# A nanobody against primosomal protein N

The target is primosomal protein N from Desulfovibrionaceae, possibly just one domain of it.

Target sequence: MTKKTYEVQADCPHCGTHQMLHIEASEYTALPQGKAPEALSSCPDCGKPYNAPVNPDSCAEWDDFCNEIHPVPQV

Starting nanobody, numbered sequentially along the chain: QVQLQESGGGLVQPGGSLRLSCAASGSIEHIDALGWYRQPPGKQREWVATINKYGKKAYADSVKGRFAISRDNAKNTVYLQMNDLKPEDTAVYYCNAIWNYRQSWGQGTQVTVSS

Modelled complex:
């Protein structure tokens, strides 16, 4: 089974260090529609944990990501 | 899934020391970070310390200089050395793992600092 990953830009809120996260939509398919997803990560420079928001500004292919986690019903 | 098992909590007098341990098992190949949070009585859970996959250690300001986090990769175990304990350190301490951009928690271990 092929896993699709999505690139999410993240900036550490404590030191500003940028990183690119590669998240799988399968980690988020249980979210209720309208709930904002977050990717929990640690900063490679300062080490502090933080939540990176997943939204149209941070996520490449946001529309595809949204459709994968909340697919339109086929009935 | 990553399973976490804490140990080492207890009752200690102010100024005393304790060492907490947390053994990680399961899908440990992709752990981004291991750490400790605590929940004081009647308060929200708060971050204490983290050691990440690059070896970077970070601490909350309230514990810097008194607490030290370390990791034994051979045992997949993270430790929290707590020195110069104060009554405000009284809390349930939780081990935490970040993996696959999500987190797993241990069951918690009670630390009580009282004379």
């Amino acid at each position: 089974m092929t896993k699709k990953t999505y690139e999410v830009q993240a900036d550490c809120p404590h030191c500003g260090t940028h990183q690119m996260l590669h998240i799988e939509a399968s980690e988020y398919t249980a979210l209720p529609q309208g709930k904002a997803p977050e990717a929990l990560s640690s900063c490679p420079d300062c080490g502090k944990p933080y939540n990176a928001p997943v939204n149209p500004d941070s996520c490449a292919e946001w529309d595809d990501f949204c459709n994968e986690i909340h697919p339109v019903p086929q009935v | 899934q990553v399973q976490l098992q804490e140990s080492g909590g207890g009752l200690v007098q102010p100024g005393g020391s304790l060492r907490l341990s947390c053994a990680a098992s399961g899908s440990i190949e992709h752990i981004d970070a291991l750490g400790w949070y605590r929940q004081p009585p009647g308060k929200q859970r708060e971050w204490v310390a983290t050691i990440n996959k690059y070896g970077k250690k970070a601490y909350a300001d309230s514990v810097k200089g008194r607490f030290a986090i370390s990791r034994d990769n051979a045992k997949n175990t993270v430790y929290l050395q707590m020195n110069d304990l104060k009554p405000e350190d009284t809390a349930v301490y939780y081990c935490n793992a970040i993996w696959n951009y999500r987190q797993s928690w241990g069951q918690g271990t009670q630390v009580t600092v009282s004379s």

All structures and binding outcomes here are computed predictions, and none comes from an assay.

## CDR3 and the CDR2 contact with the target's Asp45

Is binding lost when the nanobody takes Ala33 to Ser, Lys56 to Arg and Tyr101 to Asn together? Yes, predicted binding declines, and the starting design remains the template. There, Ala33 grazes the target's Ser42 and Lys56 rests against its Asp45. Tyr101 lies against the target's Leu21, His22, Ile23 and Ala39, and hydrogen bonds to the backbone of His22 and Leu40. The variant has no reliable pose, so the responsible substitution is unclear.

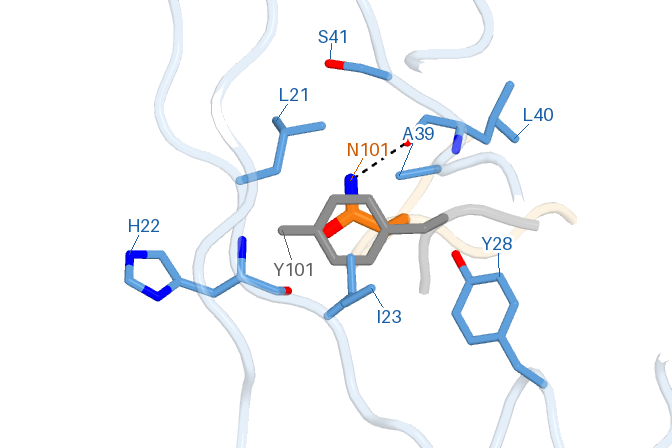
Tyr101 to Asn near the target's Leu21, His22, Ile23 and Leu40, with the old side chain gray, the new one orange and target residues blue. Dashes in these pictures mark polar contacts in a single prediction; the text follows the consensus of the predictions, so the two can differ.

After Lys56 to Arg alone, how well does the nanobody bind? Probably about as well as before. Arginine keeps the positive charge beside the target's acidic Asp45 and adds a hydrogen bond to its backbone. That brings no predicted benefit, so the template keeps lysine.

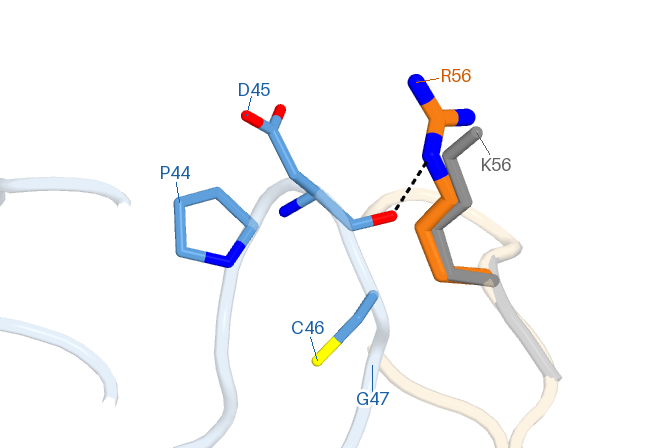
Lys56 to Arg beside the target's Pro44, Asp45 and Gly47.

Does combining Ala33 to Ser, Ala58 to Pro and Tyr101 to Asn hurt binding? No, it is predicted to help, and this variant becomes the template. Ser33 still only grazes the target's Ser42, and Pro58 takes over alanine's contact with the target's Gly47 and Lys48. The smaller Asn101 gives up the target's Leu21 and His22 but keeps Ile23, Ala39 and the backbone pairing with Leu40, adding a hydrogen bond to that backbone. The nanobody's Arg102 also reaches the target's Tyr28.

Ser33 and Asn101 were both in the first variant, so their effect seems to depend on the accompanying substitution.

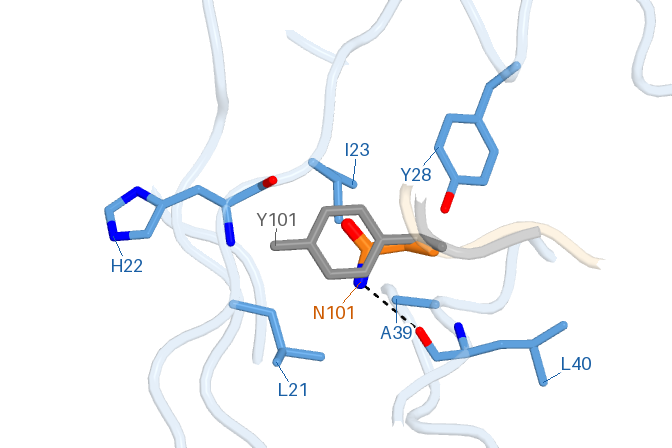
Tyr101 to Asn beside the target's Ile23, Ala39 and Leu40.

## CDR2 along the target's Ser42 to Lys48

Is binding lost with Asn52 to Ser, Tyr54 to Met and Arg102 to Ile? Yes, predicted binding falls sharply, and no credible pose emerges. In the template, Asn52 hydrogen bonds to the target's Ser42 and Cys43 backbone, Tyr54 rests on its Pro44, and Arg102 lies against its Glu27 and Tyr28. Serine may be too short for those bonds, and isoleucine lacks a charge to complement Glu27, but the effects cannot be separated.

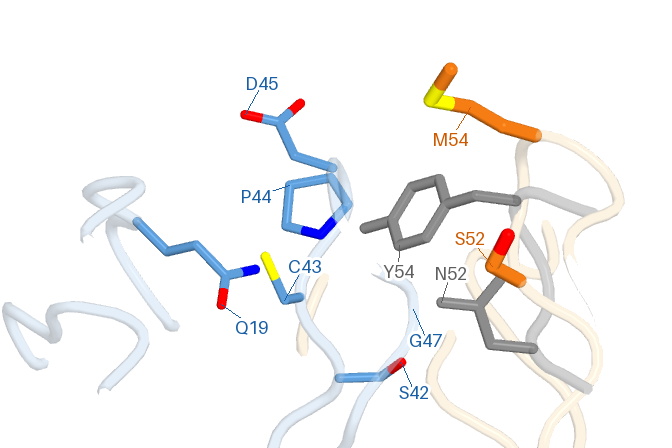
Asn52 to Ser and Tyr54 to Met near the target's Ser42, Cys43 and Pro44.

After His30 to Asp, Lys56 to Arg and Pro58 to His, how does the nanobody fare? It probably binds much less well, and its placement is uncertain. His30 in CDR1 has no lasting target contact, and Arg56 was tolerated earlier. Suspicion falls on the bulky histidine replacing proline against the target's Gly47 and Lys48, though this variant does not isolate it.

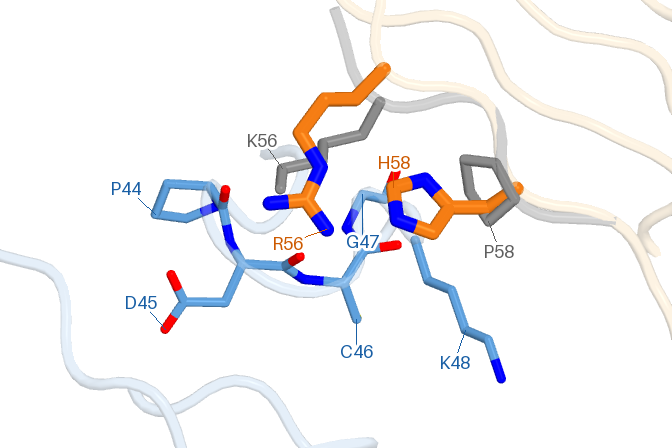
Pro58 to His and Lys56 to Arg near the target's Asp45, Gly47 and Lys48, with the variant laid onto the template's pose.

Does Lys56 to Arg by itself hurt binding in this template? No, it is predicted to be essentially neutral. Lysine touches the target's Asp45 and Gly47, while arginine also reaches Cys46 and hydrogen bonds to the backbone of Pro44 and Asp45. Exposed hydrogen bonds often just replace bonds to water, which may explain why they gain nothing. Lysine stays.

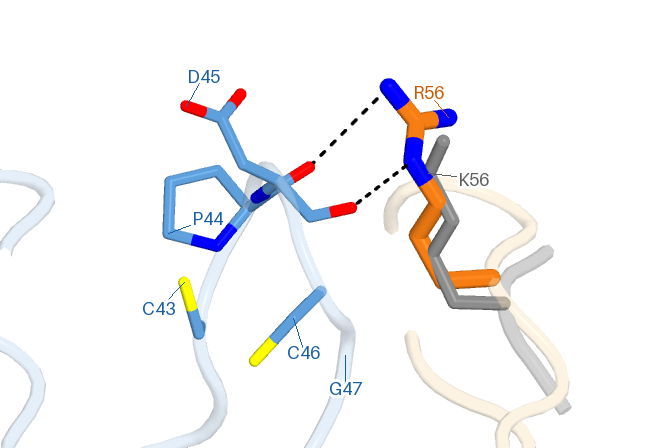
Lys56 to Arg alongside the target's Pro44, Asp45, Cys46 and Gly47.

Is binding lost with Asn52 to Gln? Yes, the predicted decline is large, with no dependable pose. Glutamine offers the same amide on a side chain one carbon longer. The hydrogen bonds to the target's Ser42 and Cys43 backbone apparently need that amide at asparagine's reach.

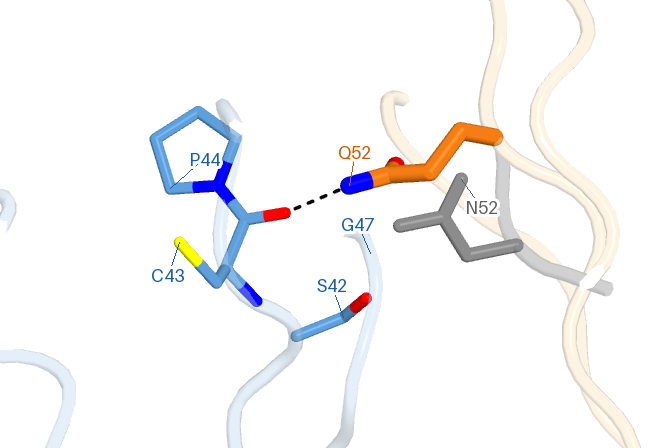
Asn52 to Gln near the target's Ser42 and Cys43.

## CDR3 beside the target's Glu27

After Trp99 to Val, how well does the nanobody bind? Probably better than before, and this variant becomes the template. Tryptophan only brushes the target's Glu27, and valine makes no consistent target contact. Elsewhere, the nanobody's Tyr54 gains contact with the target's Cys43. Shedding a large, little-used ring may let the loops settle, but the local contacts do not explain the gain.

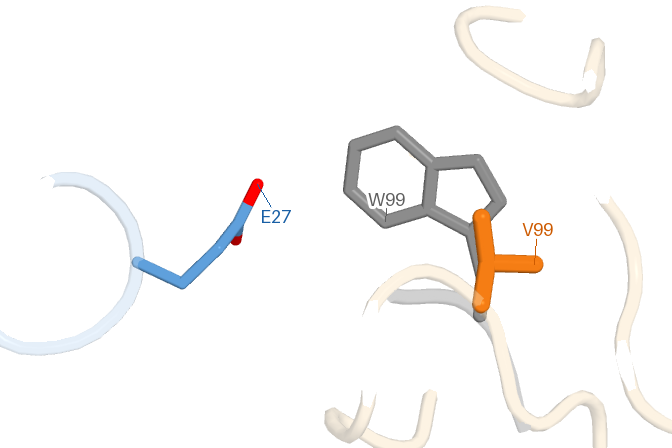
Trp99 to Val near the target's Glu27.

## The target's Ser42 and Gly47 to Pro49

Would Asp32 to His, Pro58 to Val and Arg102 to His hurt binding? Yes, predicted binding suffers badly, and the pose is unresolved. The template's Asp32, in CDR1, hydrogen bonds to both the side chain and backbone of the target's Ser42, which histidine may be unable to reproduce. The residues facing the target's Gly47 and Lys48 and its Glu27 and Tyr28 change too, so the cause stays open.

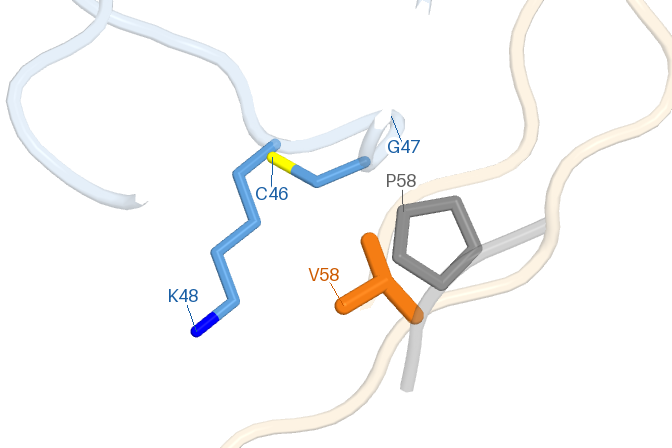
Pro58 to Val near the target's Gly47 and Lys48.

Is binding lost with Pro58 to Ala, restoring the starting residue? Yes, predicted binding declines, so proline stays. Alanine still touches the target's Gly47 and Lys48, but the nanobody's Tyr54 loses the target's Cys43. Proline's ring may fit more snugly or hold CDR2 in a useful shape. This reversal suggests that it contributed to the earlier three-substitution gain.

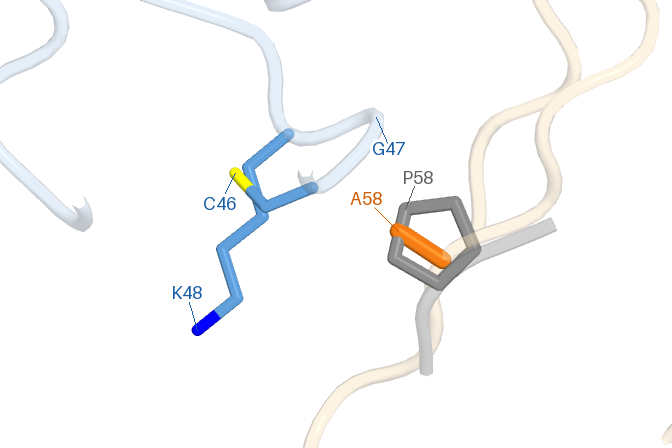
Pro58 to Ala beside the target's Gly47 and Lys48.

After Thr50 to Leu in CDR2, how well does the nanobody bind? Probably less well than before. Both side chains touch the target's Pro49, so the contacts offer no clear explanation. Leucine is larger and has no hydroxyl, and it may crowd a space that suits threonine.

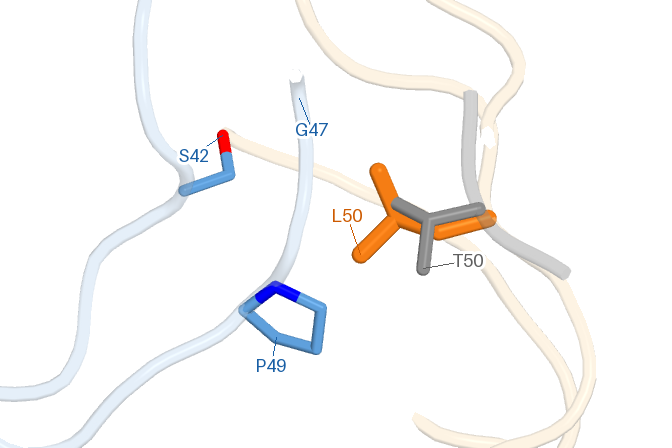
Thr50 to Leu beside the target's Pro49.

## The target's Ala39 to Pro44 and Gly47

Does the combination of Pro58 to Asp, Ile98 to Tyr and Asn101 to Trp hurt binding? Yes, it is predicted to do serious harm, leaving no trustworthy pose. In the template, Ile98 fits against the target's Leu40 and Ser41, while Asn101 pairs with the Leu40 backbone. Large rings could push these backbones apart, and Asp58 removes the helpful proline. Any of the three might be responsible.

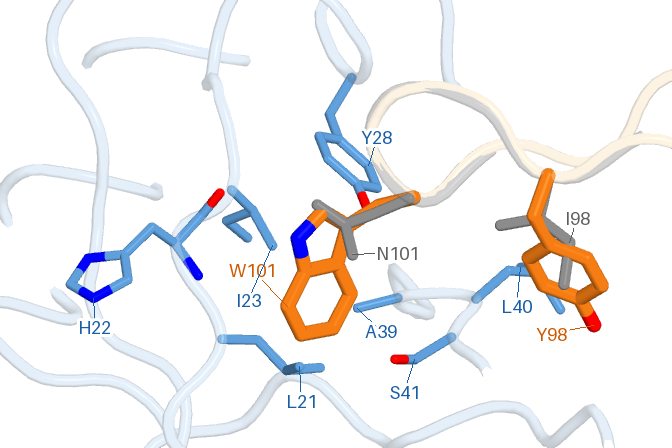
Asn101 to Trp and Ile98 to Tyr near the target's Ile23, Leu40 and Ser41, with the variant laid onto the template's pose.

Is binding lost with Tyr54 to Arg? Yes, predicted binding drops steeply, and the nanobody cannot be placed with confidence. Tyrosine lies against the target's Cys43 and Pro44. A long, positively charged side chain may be hard to accommodate there, even with the target's Asp45 nearby.

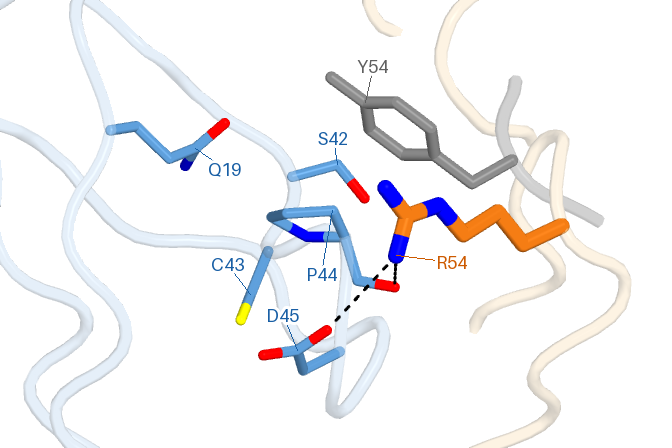
Tyr54 to Arg near the target's Cys43, Pro44 and Asp45.

After Asp32 to Gln, Ser33 to Asn and Arg102 to Tyr, what happens to binding? It is probably much weaker, and the nanobody adopts a different pose. Gln32 loses aspartate's hydrogen bonds to the target's Ser42 and merely skims its Pro44. Asn33 now bonds to the target's Ser42 and Cys43 backbone, while Tyr102 sits on its Thr5 and His22, having left Glu27 and Tyr28. These new contacts apparently do not make up for the old arrangement.

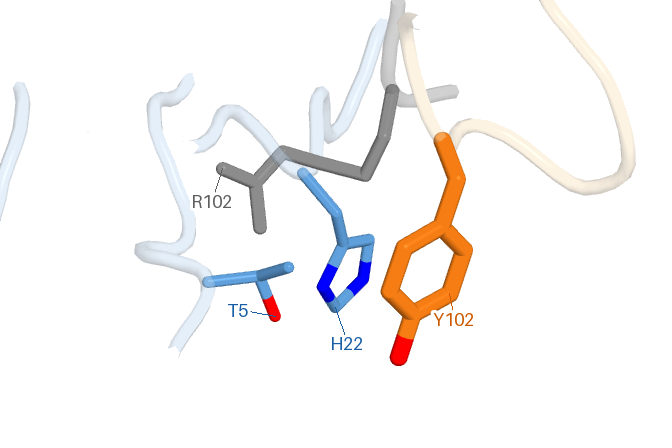
Arg102 to Tyr near the target's Thr5 and His22, with the template laid onto the new pose.

Does Asp32 to Pro alone hurt binding? Yes, predicted binding suffers greatly, and no convincing pose remains. Proline's side chain cannot hydrogen bond to the target's Ser42, and its ring may also distort CDR1. Every variant replacing Asp32 has fared badly, which suggests that this residue anchors the interface.

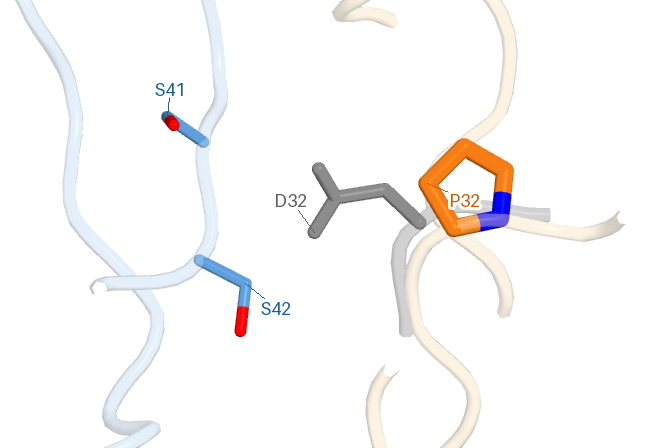
Asp32 to Pro near the target's Ser41 and Ser42.

Is binding lost with Tyr54 to Asp? No, it is predicted to be preserved, though without a gain the template keeps tyrosine. Aspartate gives up the target's Cys43 and hardly reaches its Pro44. The ring's contacts therefore seem dispensable, and arginine's trouble here more likely comes from its length or positive charge.

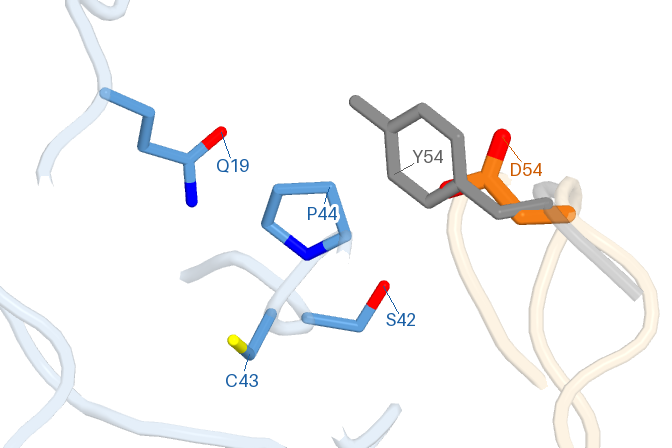
Tyr54 to Asp near the target's Cys43 and Pro44.

After His30 to Tyr, Pro58 to Asn and Val99 to Ile, how well does the nanobody bind? Probably far less well, with no well-defined pose. Neither His30 nor Val99 holds a steady target contact in the template. Losing proline against the target's Gly47 and Lys48 is a plausible cause, although the other substitutions could alter loop shape.

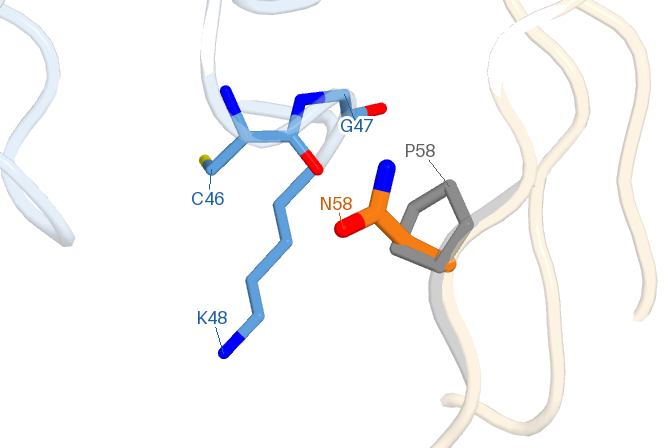
Pro58 to Asn near the target's Gly47 and Lys48, with the variant laid onto the template's pose.

## The whole interface

The best design carries Ala33 to Ser, Ala58 to Pro, Trp99 to Val and Tyr101 to Asn. It is predicted to bind far better than the starting nanobody, with moderate confidence in the modelled interface.

Final sequence: QVQLQESGGGLVQPGGSLRLSCAASGSIEHIDSLGWYRQPPGKQREWVATINKYGKKPYADSVKGRFAISRDNAKNTVYLQMNDLKPEDTAVYYCNAIVNNRQSWGQGTQVTVSS

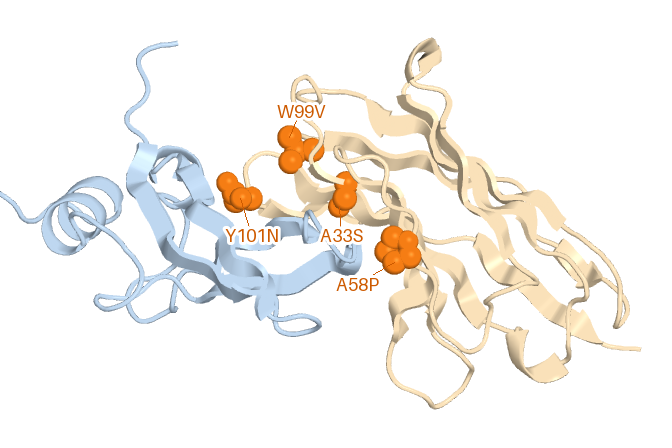
The final complex, with the target pale blue, the nanobody pale orange and the side chains that differ from the start as orange spheres.

The predictions favor short, polar side chains around the target's Ser42 and Cys43, supplied by the nanobody's Asp32 and Asn52. Against the target's Gly47 to Pro49, they favor compact residues, Pro58 and Thr50, alongside the framework's Trp47. Position 56 accepts lysine or arginine beside the target's Asp45, and position 54 accepts tyrosine or aspartate.

In CDR3, valine is preferred to tryptophan at position 99. The nanobody's Ile98 and Gln103 rest on the target's Leu40, and Asn101 pairs with that residue's backbone. Asn100 hydrogen bonds to the target's Glu27, while Arg102 covers Glu27 and Tyr28. These contacts look worth preserving, though none is tested alone.

The predictions argue against replacing Asp32 or Pro58, lengthening Asn52, and placing leucine at 50 or arginine at 54. Overall, this target seems to favor well-placed hydrogen bonds and a close fit over extra bulk.